Q: What surface of the target does the binder cover?

A: The target is glutathione-dependent formaldehyde-activating GFA from Pseudomonadota, possibly just one domain of it. The binder, a helical minibinder of 78 residues, is modelled over a patch of strands and neighbouring loops. All structures and binding effects here are computed, not measured in a laboratory.

Q: Here is the target: MTQDYTGSCLCGAIAFELTGDIAAFFLCYCSRCRKGTGSAHAANLFAPDALIYWTRGAEHLRQYQHNNSRHCRSFCPTCASPMPQVQPDCIVIPAGCLDQVPEVPISAGICWSDRAKWVDGIAAADKTDGLPQNHSRR

And here is the starting binder: NPRLEQFLFYAKRFIKLVKEGKSLKRIKRIFRGLEKFFKKLEKKGLSEKEMKKLYKEFDKVVKVYEKFVKKNKDFNKQ

Each mutant is compared with the parent, the best design so far. Any binding benefit from R26I, in the binder's second helix?

A: None. It's a predicted liability. The mutation trades a positive charge for a branched hydrophobic group, but neither version has a reliable placement on the target, so contacts cannot explain the loss.

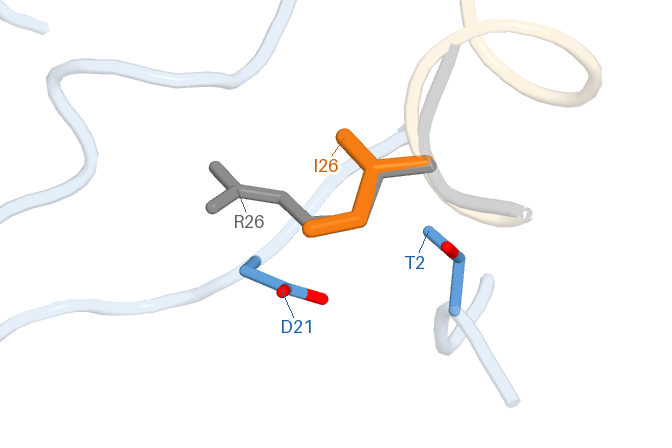
R26I near target T2 and D21, with the old binder laid onto the new pose, the old side chain gray, the new one orange and target residues blue. These views use one predicted model apiece and draw its polar contacts as dashes; some don't hold up in repeat predictions, and the text doesn't count them.

Q: Would K40L, further along that helix, hurt the binder's grip?

A: Yes, it is predicted to weaken binding. Another positive charge is removed, and again both placements are too uncertain to supply a reason. The starting design remains the parent.

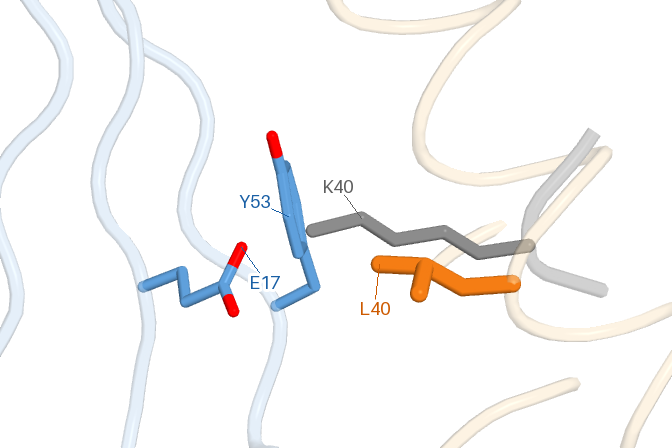
K40L with target E17 and Y53.

Q: Explain what P2L, in the first helix, does to binding.

A: It enhances predicted binding, and this mutant becomes the parent. The binder now has a credible position on the target. Its L2 only grazes target E59, however, which hardly accounts for the gain.

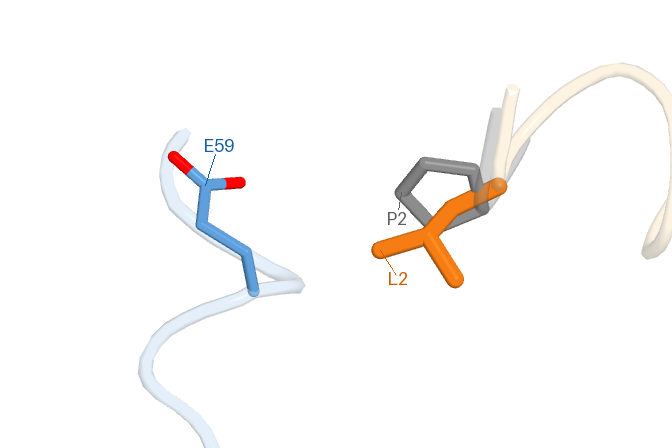
P2L with target E59.

Q: State how L2F, R32E and L34F together alter the interaction.

A: The predicted interaction is diminished, and the parent stays. In the parent, binder L2 and R32 brush target E59 and T2 respectively, while L34 rests against target L51. With two bulkier side chains and a reversed charge, the placement becomes uncertain, and no single mutation can be blamed.

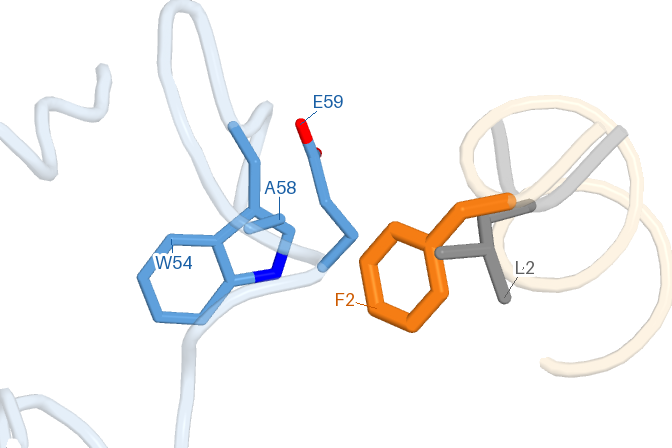
L2F with target W54, A58 and E59.

Q: Any binding penalty from R29H?

A: Yes, a predicted penalty, so it is dropped. Binder R29, in the second helix, lies against target T2 and D21 and forms a salt bridge with D21. Histidine is shorter and mostly neutral, so it probably cannot replace that pairing, and the mutant has no dependable pose.

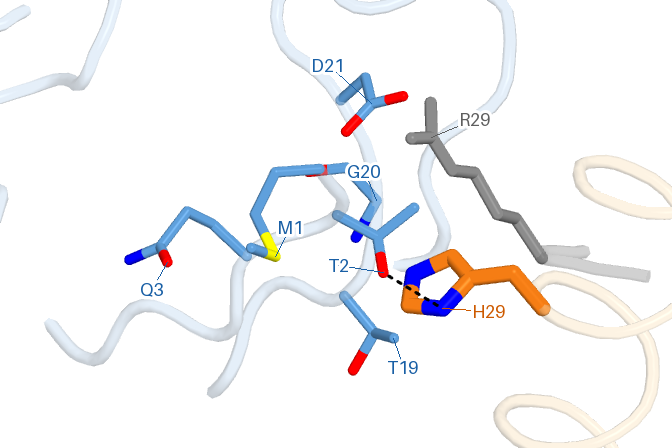
R29H with target residues including T2 and D21.

Q: Any benefit from combining R13H, R26K and K36V?

A: None. The set is a large predicted liability and is discarded. In the parent, binder R13 hydrogen-bonds to the backbone of target P48 and D89, while R26 and K36 form salt bridges with target D49 and D4. The mutant cannot be placed reliably, and any of the three mutations could contribute.

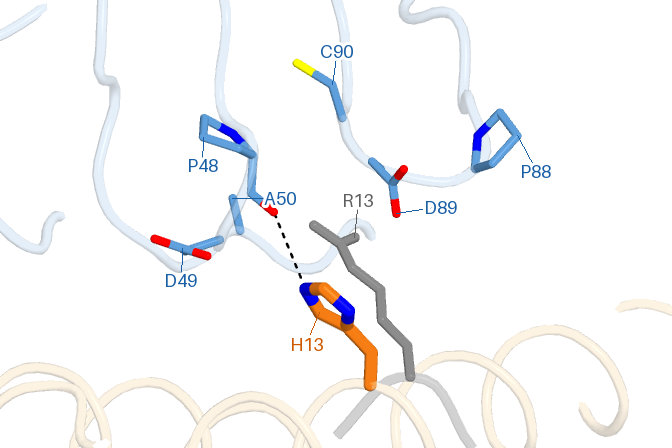
R13H with target residues including P48 and D89.

Q: Would R13V alone hurt the grip?

A: Yes, predicted binding weakens sharply, and the parent stands. From the first helix, arginine reaches the backbone of two target loops, at P48 and D89. Valine's short side chain cannot donate hydrogen bonds, and the pose becomes uncertain, which suggests that R13 anchors the binder.

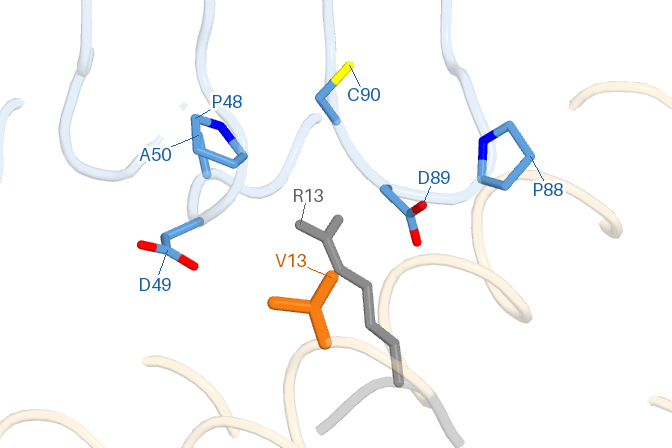
R13V with target residues including P48, A50 and D89.

Q: Explain what R3N, near the start of the first helix, does to binding.

A: It greatly enhances predicted binding, giving a new parent. Binder R3 lies against target Y53 and hydrogen-bonds to the backbone of W54 and T55. Asparagine keeps the W54 bond and nestles against both Y53 and W54.

Binder L2, F9 and Y10 also gain contact with target W54, V86 and I91 respectively. A compact side chain that still bonds to the backbone may let the whole helix settle closer.

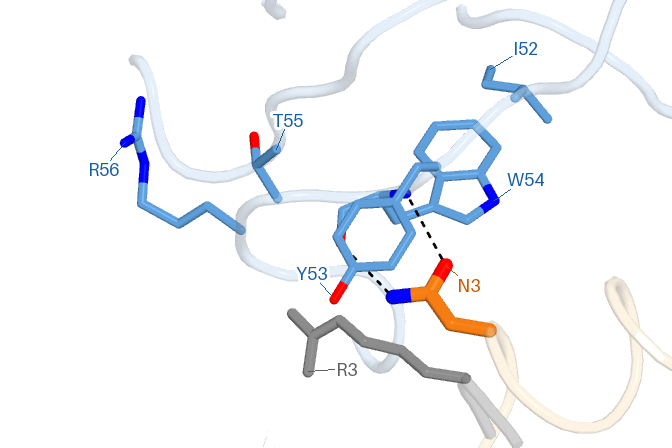
R3N with target residues including Y53, W54 and T55.

Q: State how F9I, K36R and F37I together alter the interaction.

A: The predicted interaction is enhanced, and all three carry forward. Binder I9 keeps phenylalanine's contact with target P88 but leaves V86, which binder Q6 and Y10 now touch. R36 retains lysine's salt bridge with target D4 and adds a hydrogen bond to T19. I37 stays against target L51 and Y53 but loses I52.

Binder R13 also shifts a backbone bond from target D89 to A50. Smaller hydrophobic groups and arginine's broader bonding tip may improve the fit, but the credit belongs to the set.

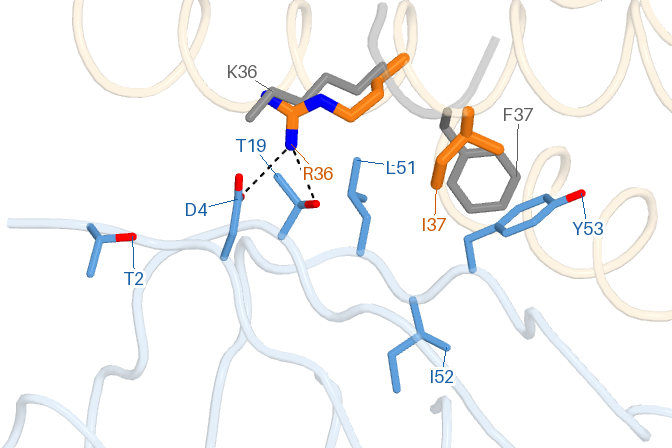
F37I and K36R with target residues including D4, T19, L51 and Y53.

Q: Any penalty from K16N, in the first helix?

A: None is predicted, and no bonus either, so the parent keeps K16. Its salt bridge with target D89 disappears, and asparagine finds no lasting partner, while binder R29 gains a hydrogen bond to target T2. The bridge seems dispensable, or else its loss is offset.

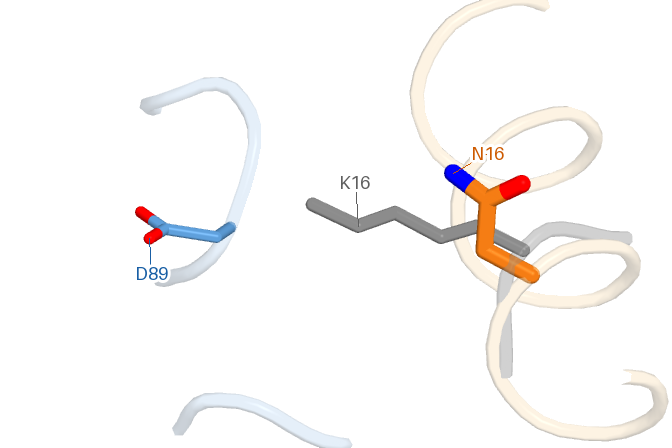
K16N with target D89.

Q: Any benefit from L2R, N3T and R36G together?

A: None. They are a large predicted liability and are not kept. Binder R2 gives up leucine's contact with target W54, though it touches A58 and L61 and bonds with A58 and E59. T3 still meets W54 but loses the backbone bond and the Y53 contact. G36 forfeits both target D4 and T19, and glycine tends to destabilize helices. These losses probably outweigh the new contacts, though their shares are unknown.

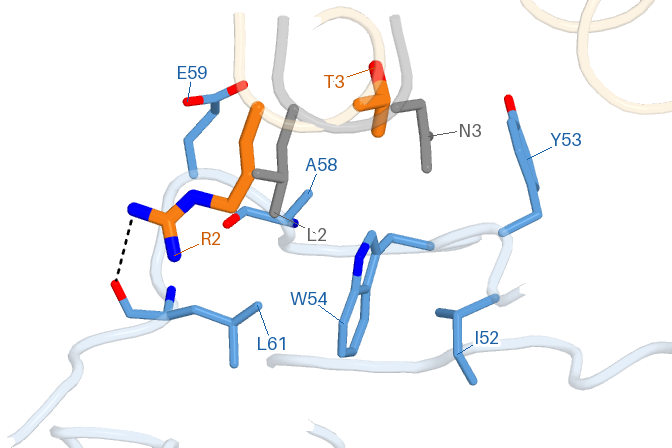
L2R and N3T with target residues including W54, A58, E59 and L61.

Q: Would R26W hurt the grip?

A: Yes, it is expected to weaken binding, so R26 stays. Tryptophan still lies against target D49 but cannot form arginine's salt bridge. Binder I30 also loses D49, and Y10 loses target V86, although R29 gains bonds to target T2 and G20. Together with R26I, this suggests that the acidic loop prefers a positive partner to a hydrophobic one.

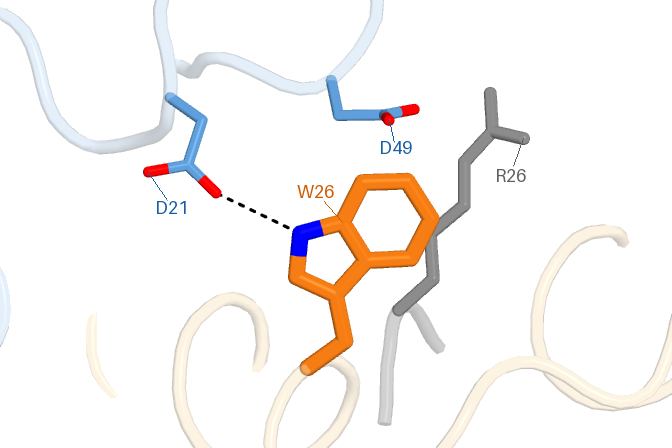
R26W with target D21 and D49.

Q: Explain what R29E, L34H and R36Y jointly do to binding.

A: They severely impair predicted binding, leaving the parent in place. Binder E29 hydrogen-bonds to target T2 but loses the bridge to D21, whose charge it now shares. H34 presses on target L51 more than leucine does, bringing a polar ring to a hydrophobic residue. Y36 merely skims target Y53, abandoning D4 and T19.

Binder K40's bridge to target E17 also goes. Lost charge pairing is a plausible cause, but no mutation is isolated.

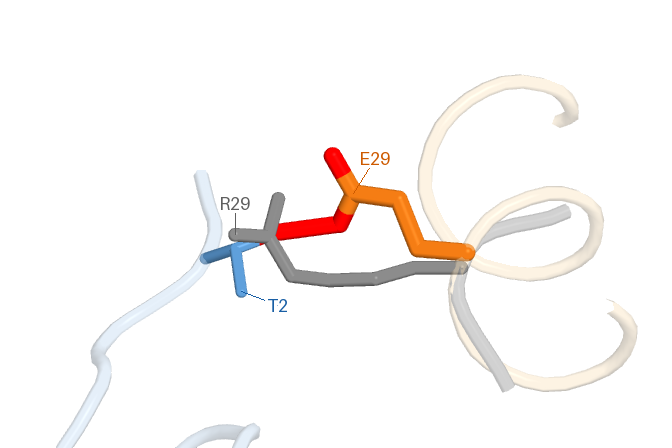
R29E near target T2, with the old binder laid onto the new pose.

Q: State how L17W, R29V and I30L together alter the interaction.

A: The predicted interaction is diminished, so none is retained. Binder W17 covers target P48 and D49, where leucine only grazes D49. V29 loses the D21 salt bridge and just brushes target T2. Position 30 moves from target D49 to L51, and binder R26 loses its close packing against D49. The tryptophan's extra contact apparently cannot offset the rest.

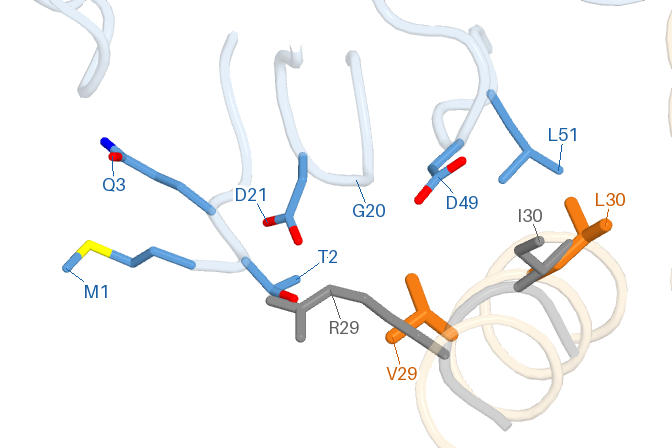
R29V and I30L with target residues including T2, D21, D49 and L51.

Q: Any penalty from Y10H, I37Y and E50Q together?

A: Yes, a large predicted penalty, and the parent is unchanged. Binder Y10 sits among target L51, I52, V86 and I91. Histidine keeps its hydrogen bond to the I52 backbone but no longer fits snugly against I52 or V86. Y37 adds contact with I52 and a bond to target T19. Position 50, in the third helix, has no steady partner either way.

A smaller, more polar ring may suit this hydrophobic patch poorly, though the other mutations could also matter.

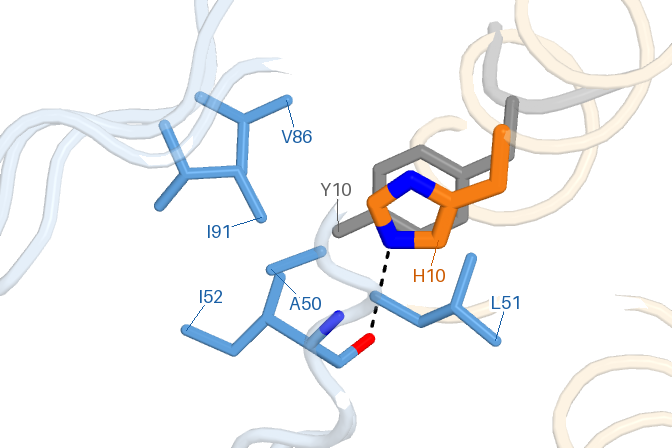
Y10H with target residues including L51, I52, V86 and I91.

Q: Any benefit from Y10F?

A: No predicted benefit, and no harm, so Y10 stays. Phenylalanine loses the bond to the target's I52 backbone but retains contact with L51, I52, V86 and I91. Nearby, binder I9 picks up V86. The ring's hydrophobic fit appears to matter more than tyrosine's hydroxyl.

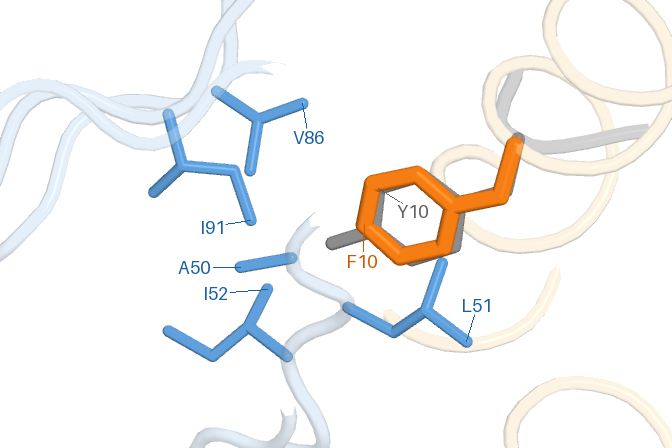
Y10F with target residues including L51, I52, V86 and I91.

Q: Which design comes out best overall?

A: The one carrying P2L, R3N, F9I, K36R and F37I. Its predicted binding is far better than the starting design's, and its interface is modelled with confidence.

Its sequence is: NLNLEQFLIYAKRFIKLVKEGKSLKRIKRIFRGLERIFKKLEKKGLSEKEMKKLYKEFDKVVKVYEKFVKKNKDFNKQ

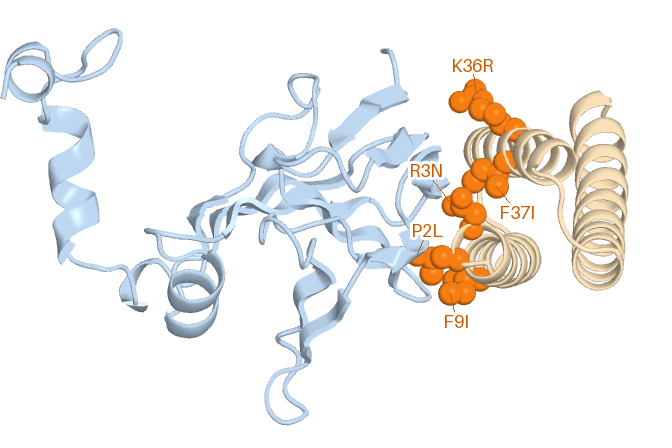
The final complex, with the target pale blue, the binder pale orange and side chains that differ from the start as orange spheres.

Q: What does this target want from a binder?

A: On the binder's first helix, the predictions favor leucine at 2 and a compact hydrogen-bonding asparagine at 3, both beside target W54. They favor tyrosine or phenylalanine at 10, against target L51, I52, V86 and I91, and arginine at 13, reaching the backbone of target P48 and A50. The charge at binder position 16 appears optional.

On the second helix, they favor positive side chains facing the target's acids: R26 with D49, R29 with D21, R36 with D4 and K40 with E17. Isoleucines at 9 and 37 fit against target P88 and the L51/Y53 pair respectively, though they, like R36, are supported only as part of a set.

The predictions argue against stripping away R13's hydrogen bonding, neutralizing or reversing those second-helix charges, and counting on added bulk to make up for a lost salt bridge.